The starting design is a 71-residue minibinder whose three helices sit against a loop-rich surface of a cytochrome c domain-containing protein from Hyphomicrobiales.

Target sequence: MRSTNAEGRRRLGSTLAVVLTLSAGSVPATAALAADGPFTKEQAENGHLQFNNHCAECHRPDLTGALGPSLINPAFKQKWAGKPIADLLDWIQANMPASAPGTLKEDQLDPIVAWILMKNGVQPGSTALSKTTASAVFPKS

Starting design: ETEAERRERLMEDIKKRQKNPENFRRFYEIAKEMFDMKDDPDVSEEEKERVKEELERVRDEFWDEMFGGRR

All structures and binding changes described here are computational predictions, not experimental observations.

Binder helix 1 lies along target E57, C58, L67, S99 and P101, and helix 2 also reaches L67. Helix 3 hydrogen-bonds to the target backbone from A66 to G68 and rests against W91, N95 and M96. Each round makes replacements in the binder, starting from the running best, and they are carried forward only where stated.

## Round 1

Problem: Binder R6 rests on target E57, M11 on target L67, and D64 grazes target K79. What does R6L/M11E/D64Q do?

Solution: It is strongly disfavored by the calculation, and no reliable pose emerges. A charge beside hydrophobic L67 may contribute, but the three effects cannot be separated.

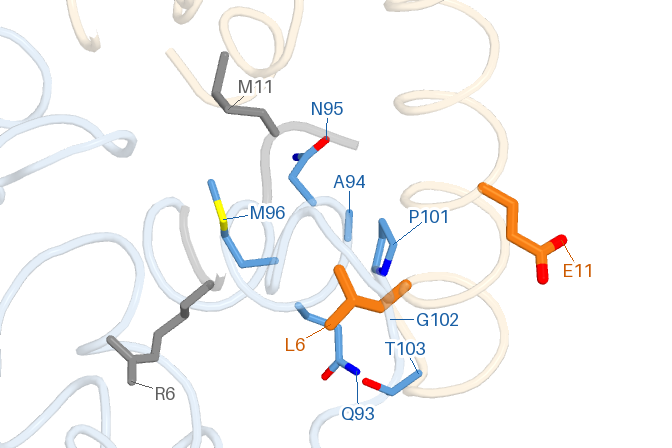
R6L/M11E overlaid on the earlier pose, with target residues including N95, M96 and P101 (old side chains gray, new ones orange, target blue). Throughout, dashed lines are the polar contacts of just the one model drawn; the text goes by what most predictions agree on, which may be fewer bonds.

## Round 2

Problem: In helix 1, L10 lies against target E57 and C58. How does L10F fare?

Solution: It is predicted to improve binding and becomes the running best. F10 touches target C58, L67 and S99, suggesting that the larger ring bridges the two loops. Binder I14 gains target A98, while M11 eases away from L67.

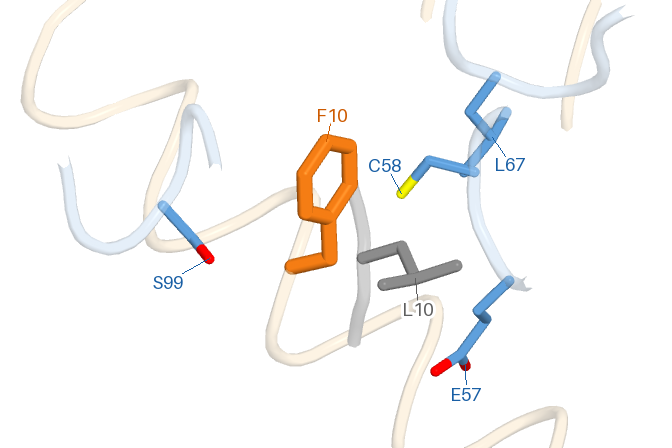
L10F with target E57, C58, L67 and S99.

## Round 3

Problem: F27 in helix 2 contacts target L67. What follows from F27W?

Solution: The calculation disfavors it. W27 still meets L67, but the binder shifts, perhaps to accommodate the bulkier indole.

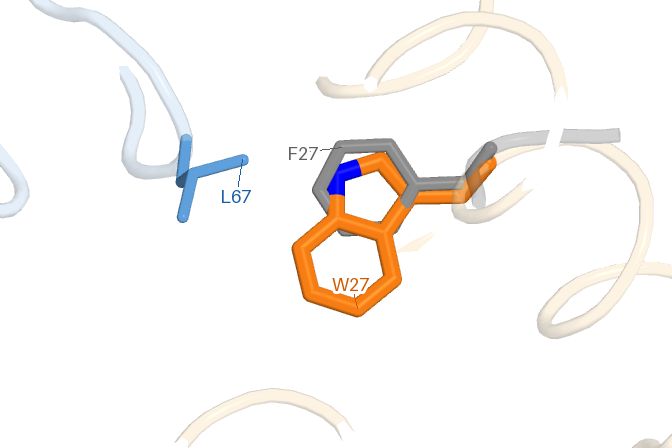
F27W with target L67.

## Round 4

Problem: A31, also in helix 2, only brushes target L67. What is the effect of A31L?

Solution: It is predicted to impair binding severely. The binder can no longer be placed with confidence, possibly because leucine crowds the existing packing around L67.

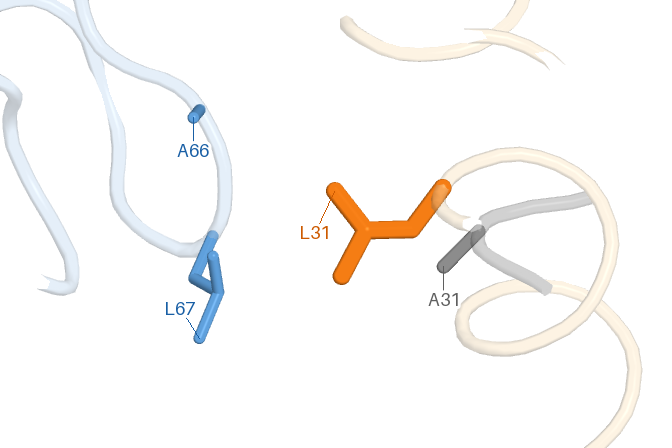
A31L with target A66 and L67.

## Round 5

Problem: D13 in helix 1 sits against target S99. How does D13I compare?

Solution: It is predicted to boost binding and is carried forward. I13 keeps the S99 contact, and binder F10 adds target A98. A branched nonpolar side chain may suit this uncharged spot better than a carboxylate, which is costly to shield from water.

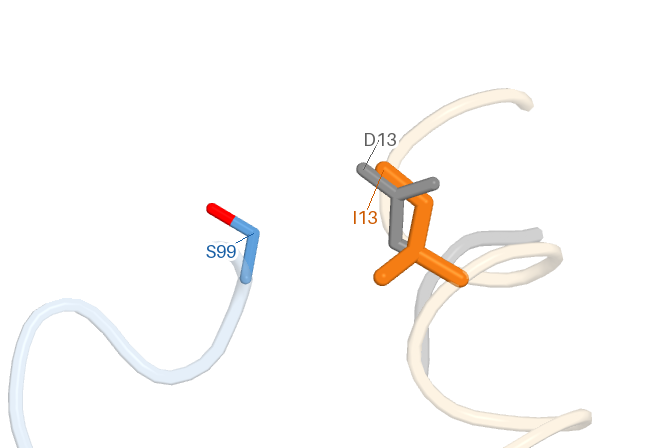
D13I with target S99.

## Round 6

Problem: Binder R6 now forms a salt bridge with target E57, and F10 touches target C58, L67, A98 and S99. In helix 3, R59 hydrogen-bonds to the backbone of target A66 and G68. What does R6K/F10V/R59L do?

Solution: The combination is heavily disfavored by the calculation, leaving the pose uncertain. Leucine cannot make arginine's side-chain hydrogen bonds and valine has less reach than phenylalanine, though neither can be singled out.

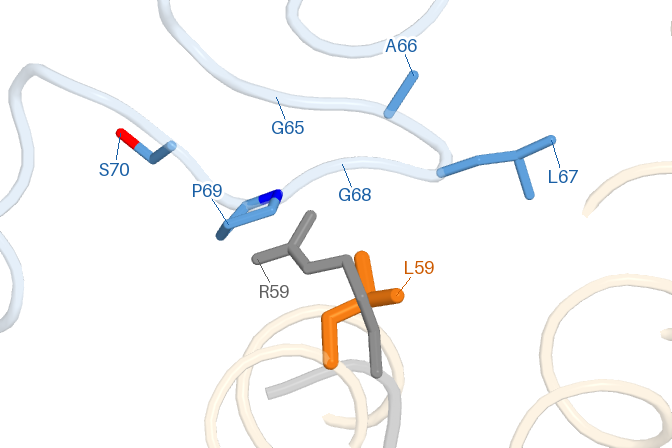
R59L with the target loop from G65 to S70.

## Round 7

Problem: Binder I13 contacts target S99. What happens with I13M?

Solution: Predicted binding diminishes sharply, with no dependable pose. Nonpolar character alone seems insufficient, and isoleucine's compact, less flexible shape may matter.

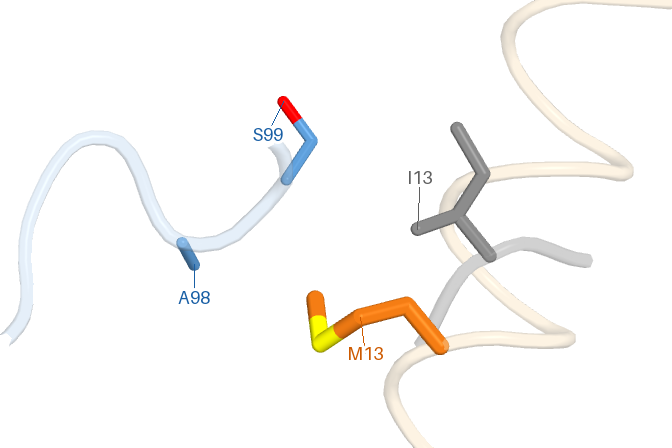
I13M with target A98 and S99.

## Round 8

Problem: Binder A31 lies just within reach of target L67. How does the polar replacement A31N fare?

Solution: The calculation strongly disfavors it and finds no convincing placement. With its present neighbors, this position may have little tolerance for anything larger than alanine.

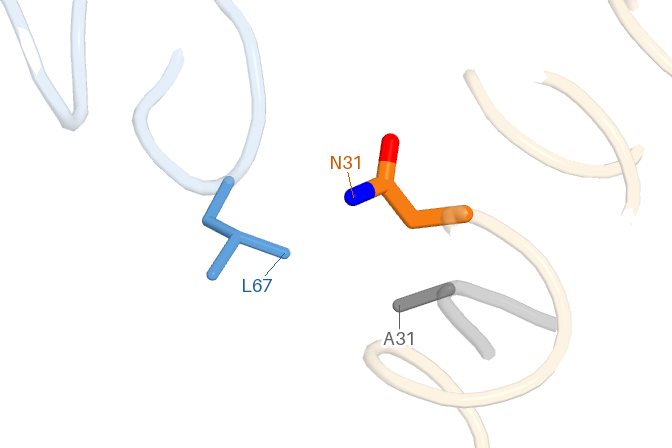
A31N overlaid on the earlier pose, with target L67.

## Round 9

Problem: W63 in helix 3 hydrogen-bonds to the backbone of target L67 and lies against P69 and A98. What does W63K do?

Solution: It is predicted to impair binding greatly, and the pose is unresolved. A flexible, charged lysine probably cannot replace a broad ring that both packs and donates a hydrogen bond.

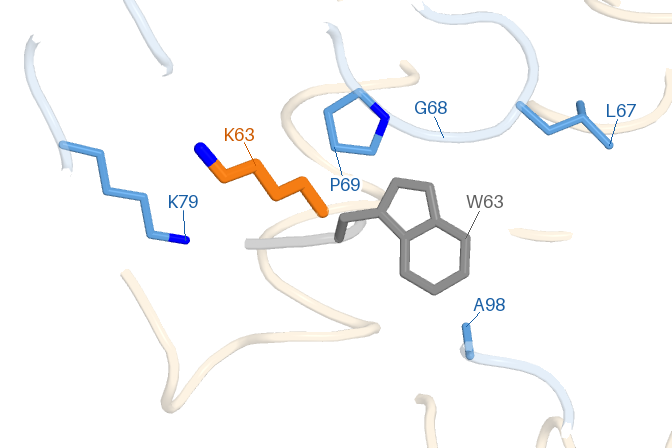
W63K overlaid on the earlier pose, with target L67, G68, P69, K79 and A98.

## Round 10

Problem: M11 in helix 1 now makes only marginal contact with target L67. What follows from M11K?

Solution: A large loss of binding is predicted, with no trustworthy pose. So slight a contact does not explain this, although a charge may disturb the nonpolar cluster around L67.

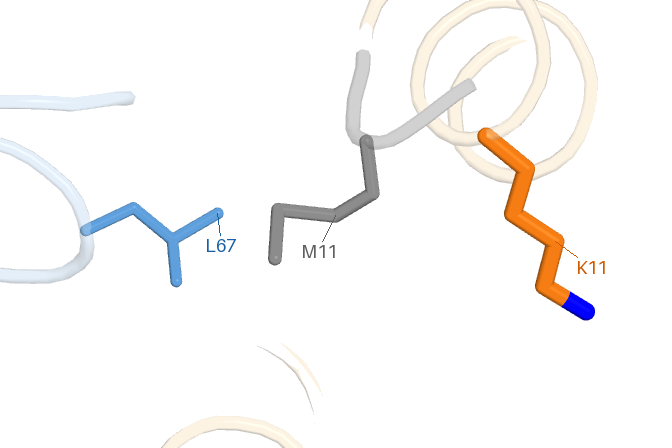
M11K overlaid on the earlier pose, with target L67.

## Round 11

Problem: Binder W63 engages the target's L67 backbone, P69 and A98. How does the aromatic replacement W63Y compare?

Solution: It is strongly disfavored by the calculation and yields no reliable complex. Taken with W63K, this suggests that the site needs the indole's particular shape and hydrogen-bond geometry.

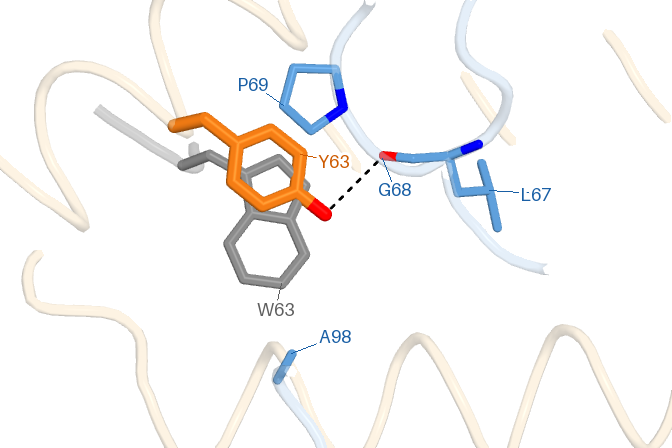
W63Y with target L67, G68, P69 and A98.

## Round 12

Problem: Binder R59 runs along target L67, G68 and P69, hydrogen-bonding to the A66 and G68 backbone. What is the effect of R59E?

Solution: It is predicted to diminish binding severely, and no firm pose remains. The likely reason is that glutamate is shorter and cannot donate hydrogen bonds to backbone carbonyls.

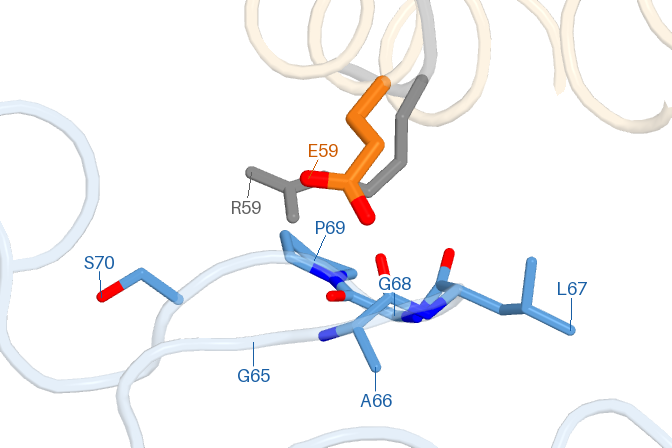
R59E overlaid on the earlier pose, with target G65 to S70.

## Round 13

Problem: Binder F27 contacts target L67, which A31 skims, and F67 in helix 3 covers target W91, N95 and M96. How does F27I/A31Q/F67Y fare?

Solution: The calculation disfavors it by a wide margin and cannot settle on a pose. Altered packing around L67 or the added hydroxyl near W91 could each be responsible.

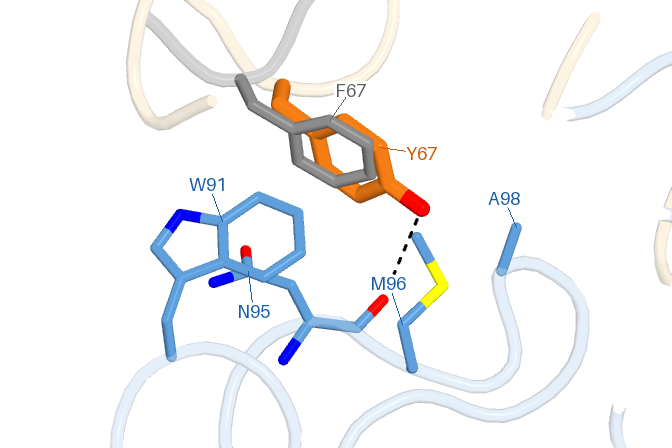
F67Y with target W91, N95, M96 and A98.

## Round 14

Problem: Binder R7 and F27 both touch target L67. R17 in helix 1 hydrogen-bonds to the backbone of target A98 and rests on P101. What does R7G/R17S/F27L do?

Solution: Predicted binding is greatly impaired, and the placement is uncertain. All three side chains shrink, and glycine may also loosen helix 1, so the cause could be shared.

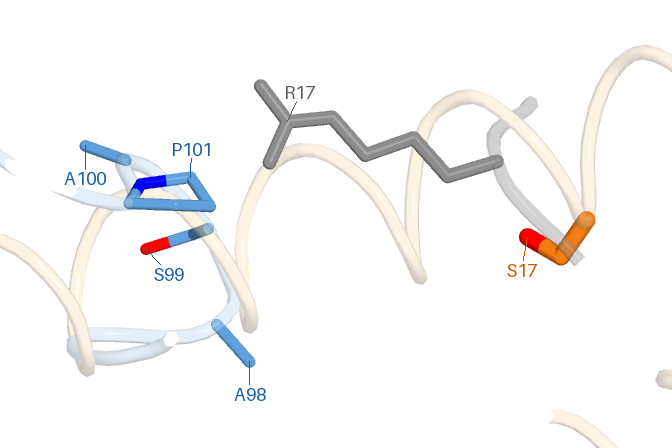
R17S overlaid on the earlier pose, with target A98 to P101.

## Round 15

Problem: Binder F10 touches target C58, L67, A98 and S99. A31 grazes target L67, and L55 in helix 3 grazes target A66. What happens with F10L/A31N/L55F?

Solution: The set is favored by the calculation and becomes the running best. F55 packs against target A66 and L67, L10 meets E57 and L67, and N31 hardly reaches L67.

Binder R9 gains a salt bridge to target E57, although binder E1 brings a like charge close to it. M11 regains target L67, while binder R7 and F35 lose it and I14 loses target A98. This repacking may explain why A31N, disfavored alone, is tolerated here.

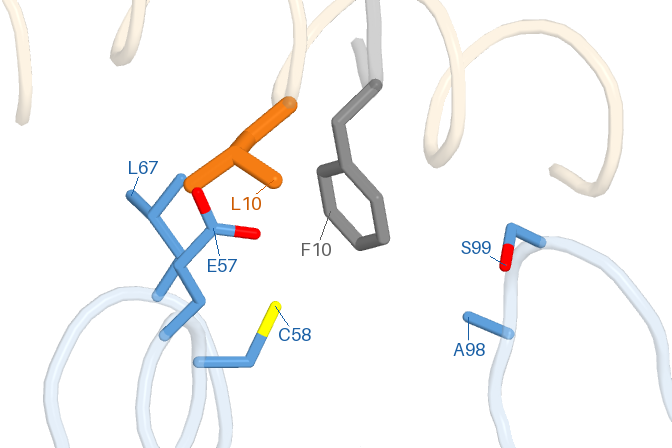
F10L with target E57, C58, L67, A98 and S99.

## Round 16

Problem: Binder F55 lies against target A66 and L67. What follows from restoring leucine with F55L?

Solution: It is predicted to diminish binding drastically, leaving no credible pose. This isolates F55 as important alongside L10 and N31, probably because its ring reaches a loop that leucine only brushes.

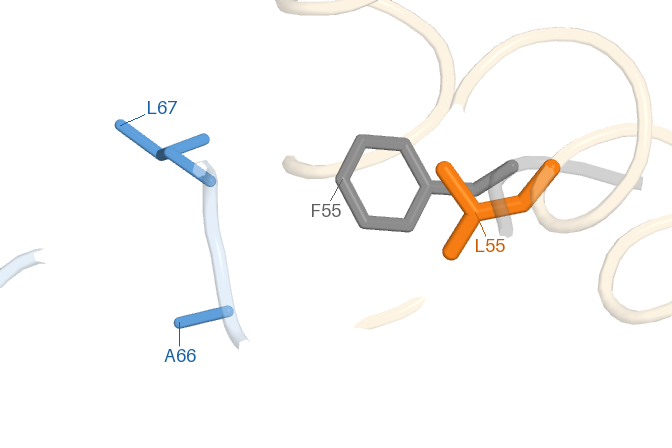
F55L overlaid on the earlier pose, with target A66 and L67.

## Round 17

Problem: Binder F67 covers target W91, N95 and M96. How does F67M compare?

Solution: Predicted binding is essentially unchanged, and the running best keeps F67. M67 retains only the W91 contact, suggesting that nonpolar packing there supplies much of this position's contribution.

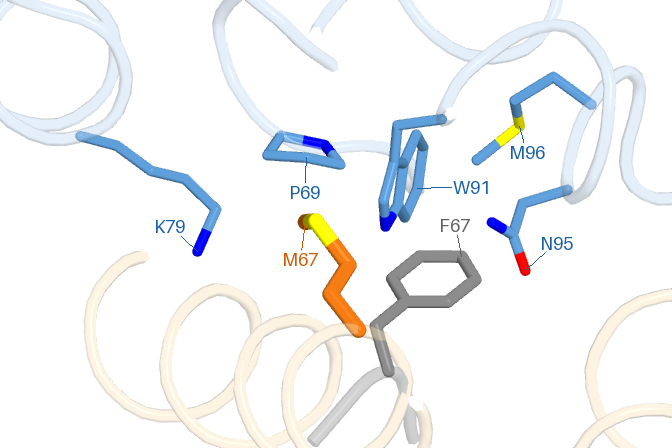
F67M with target P69, K79, W91, N95 and M96.

## Round 18

Problem: Binder L10 touches target E57 and L67. What is the effect of L10V?

Solution: The calculation strongly disfavors it. Yet V10 keeps both partners, and binder R17 gains contact with target A98 and a hydrogen bond to the N95 backbone. The contacts do not explain the result, though valine's shorter reach and lower helix propensity might.

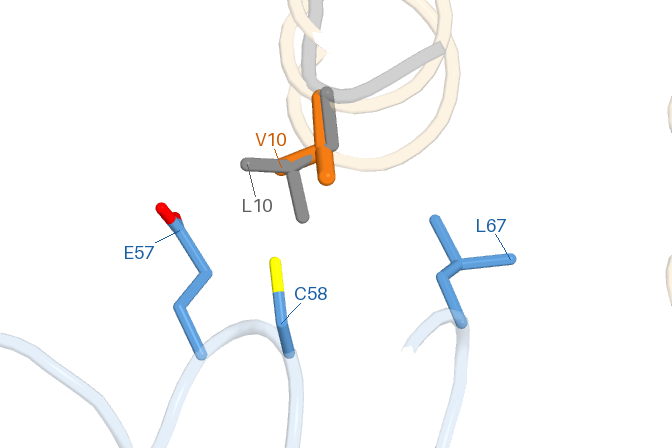
L10V with target E57, C58 and L67.

## The overall best and what the target wants

The overall best comes from round 15. It carries D13I/A31N/L55F, with position 10 back at leucine, and is predicted to bind far better than the start.

Final design: ETEAERRERLMEIIKKRQKNPENFRRFYEINKEMFDMKDDPDVSEEEKERVKEEFERVRDEFWDEMFGGRR

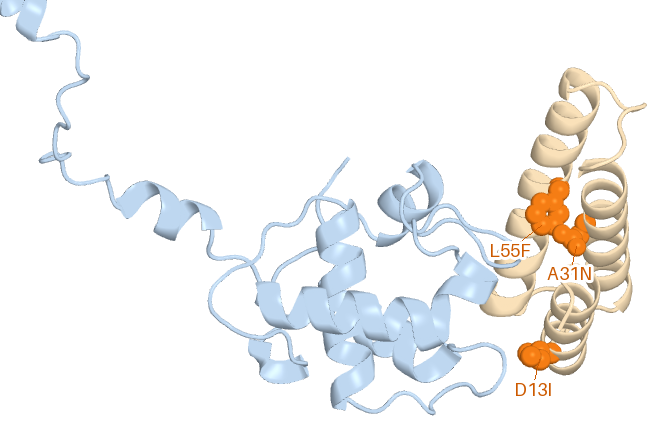
The final complex, with the target pale blue, the binder pale orange and side chains that differ from the start as orange spheres.

The predictions favor a binder that surrounds target L67 with nonpolar side chains, here L10, M11, I14, F27 and F55, while R59 and W63 hydrogen-bond to that loop's backbone. Against target A98 and S99, they prefer isoleucine at binder position 13 to aspartate or methionine. Position 10 takes leucine or phenylalanine depending on its neighbors, and binder position 67 accepts phenylalanine or methionine against target W91. In the model, binder R6 and R9 pair with target E57 and R17 rests on target P101, though none is tested alone.

The predictions argue against a charge at binder position 11, valine at 10, tryptophan at 27, and giving up R59, W63 or, in the final setting, F55. They also disfavor enlarging A31 on its own, with asparagine tolerated there only in designs that carry F55.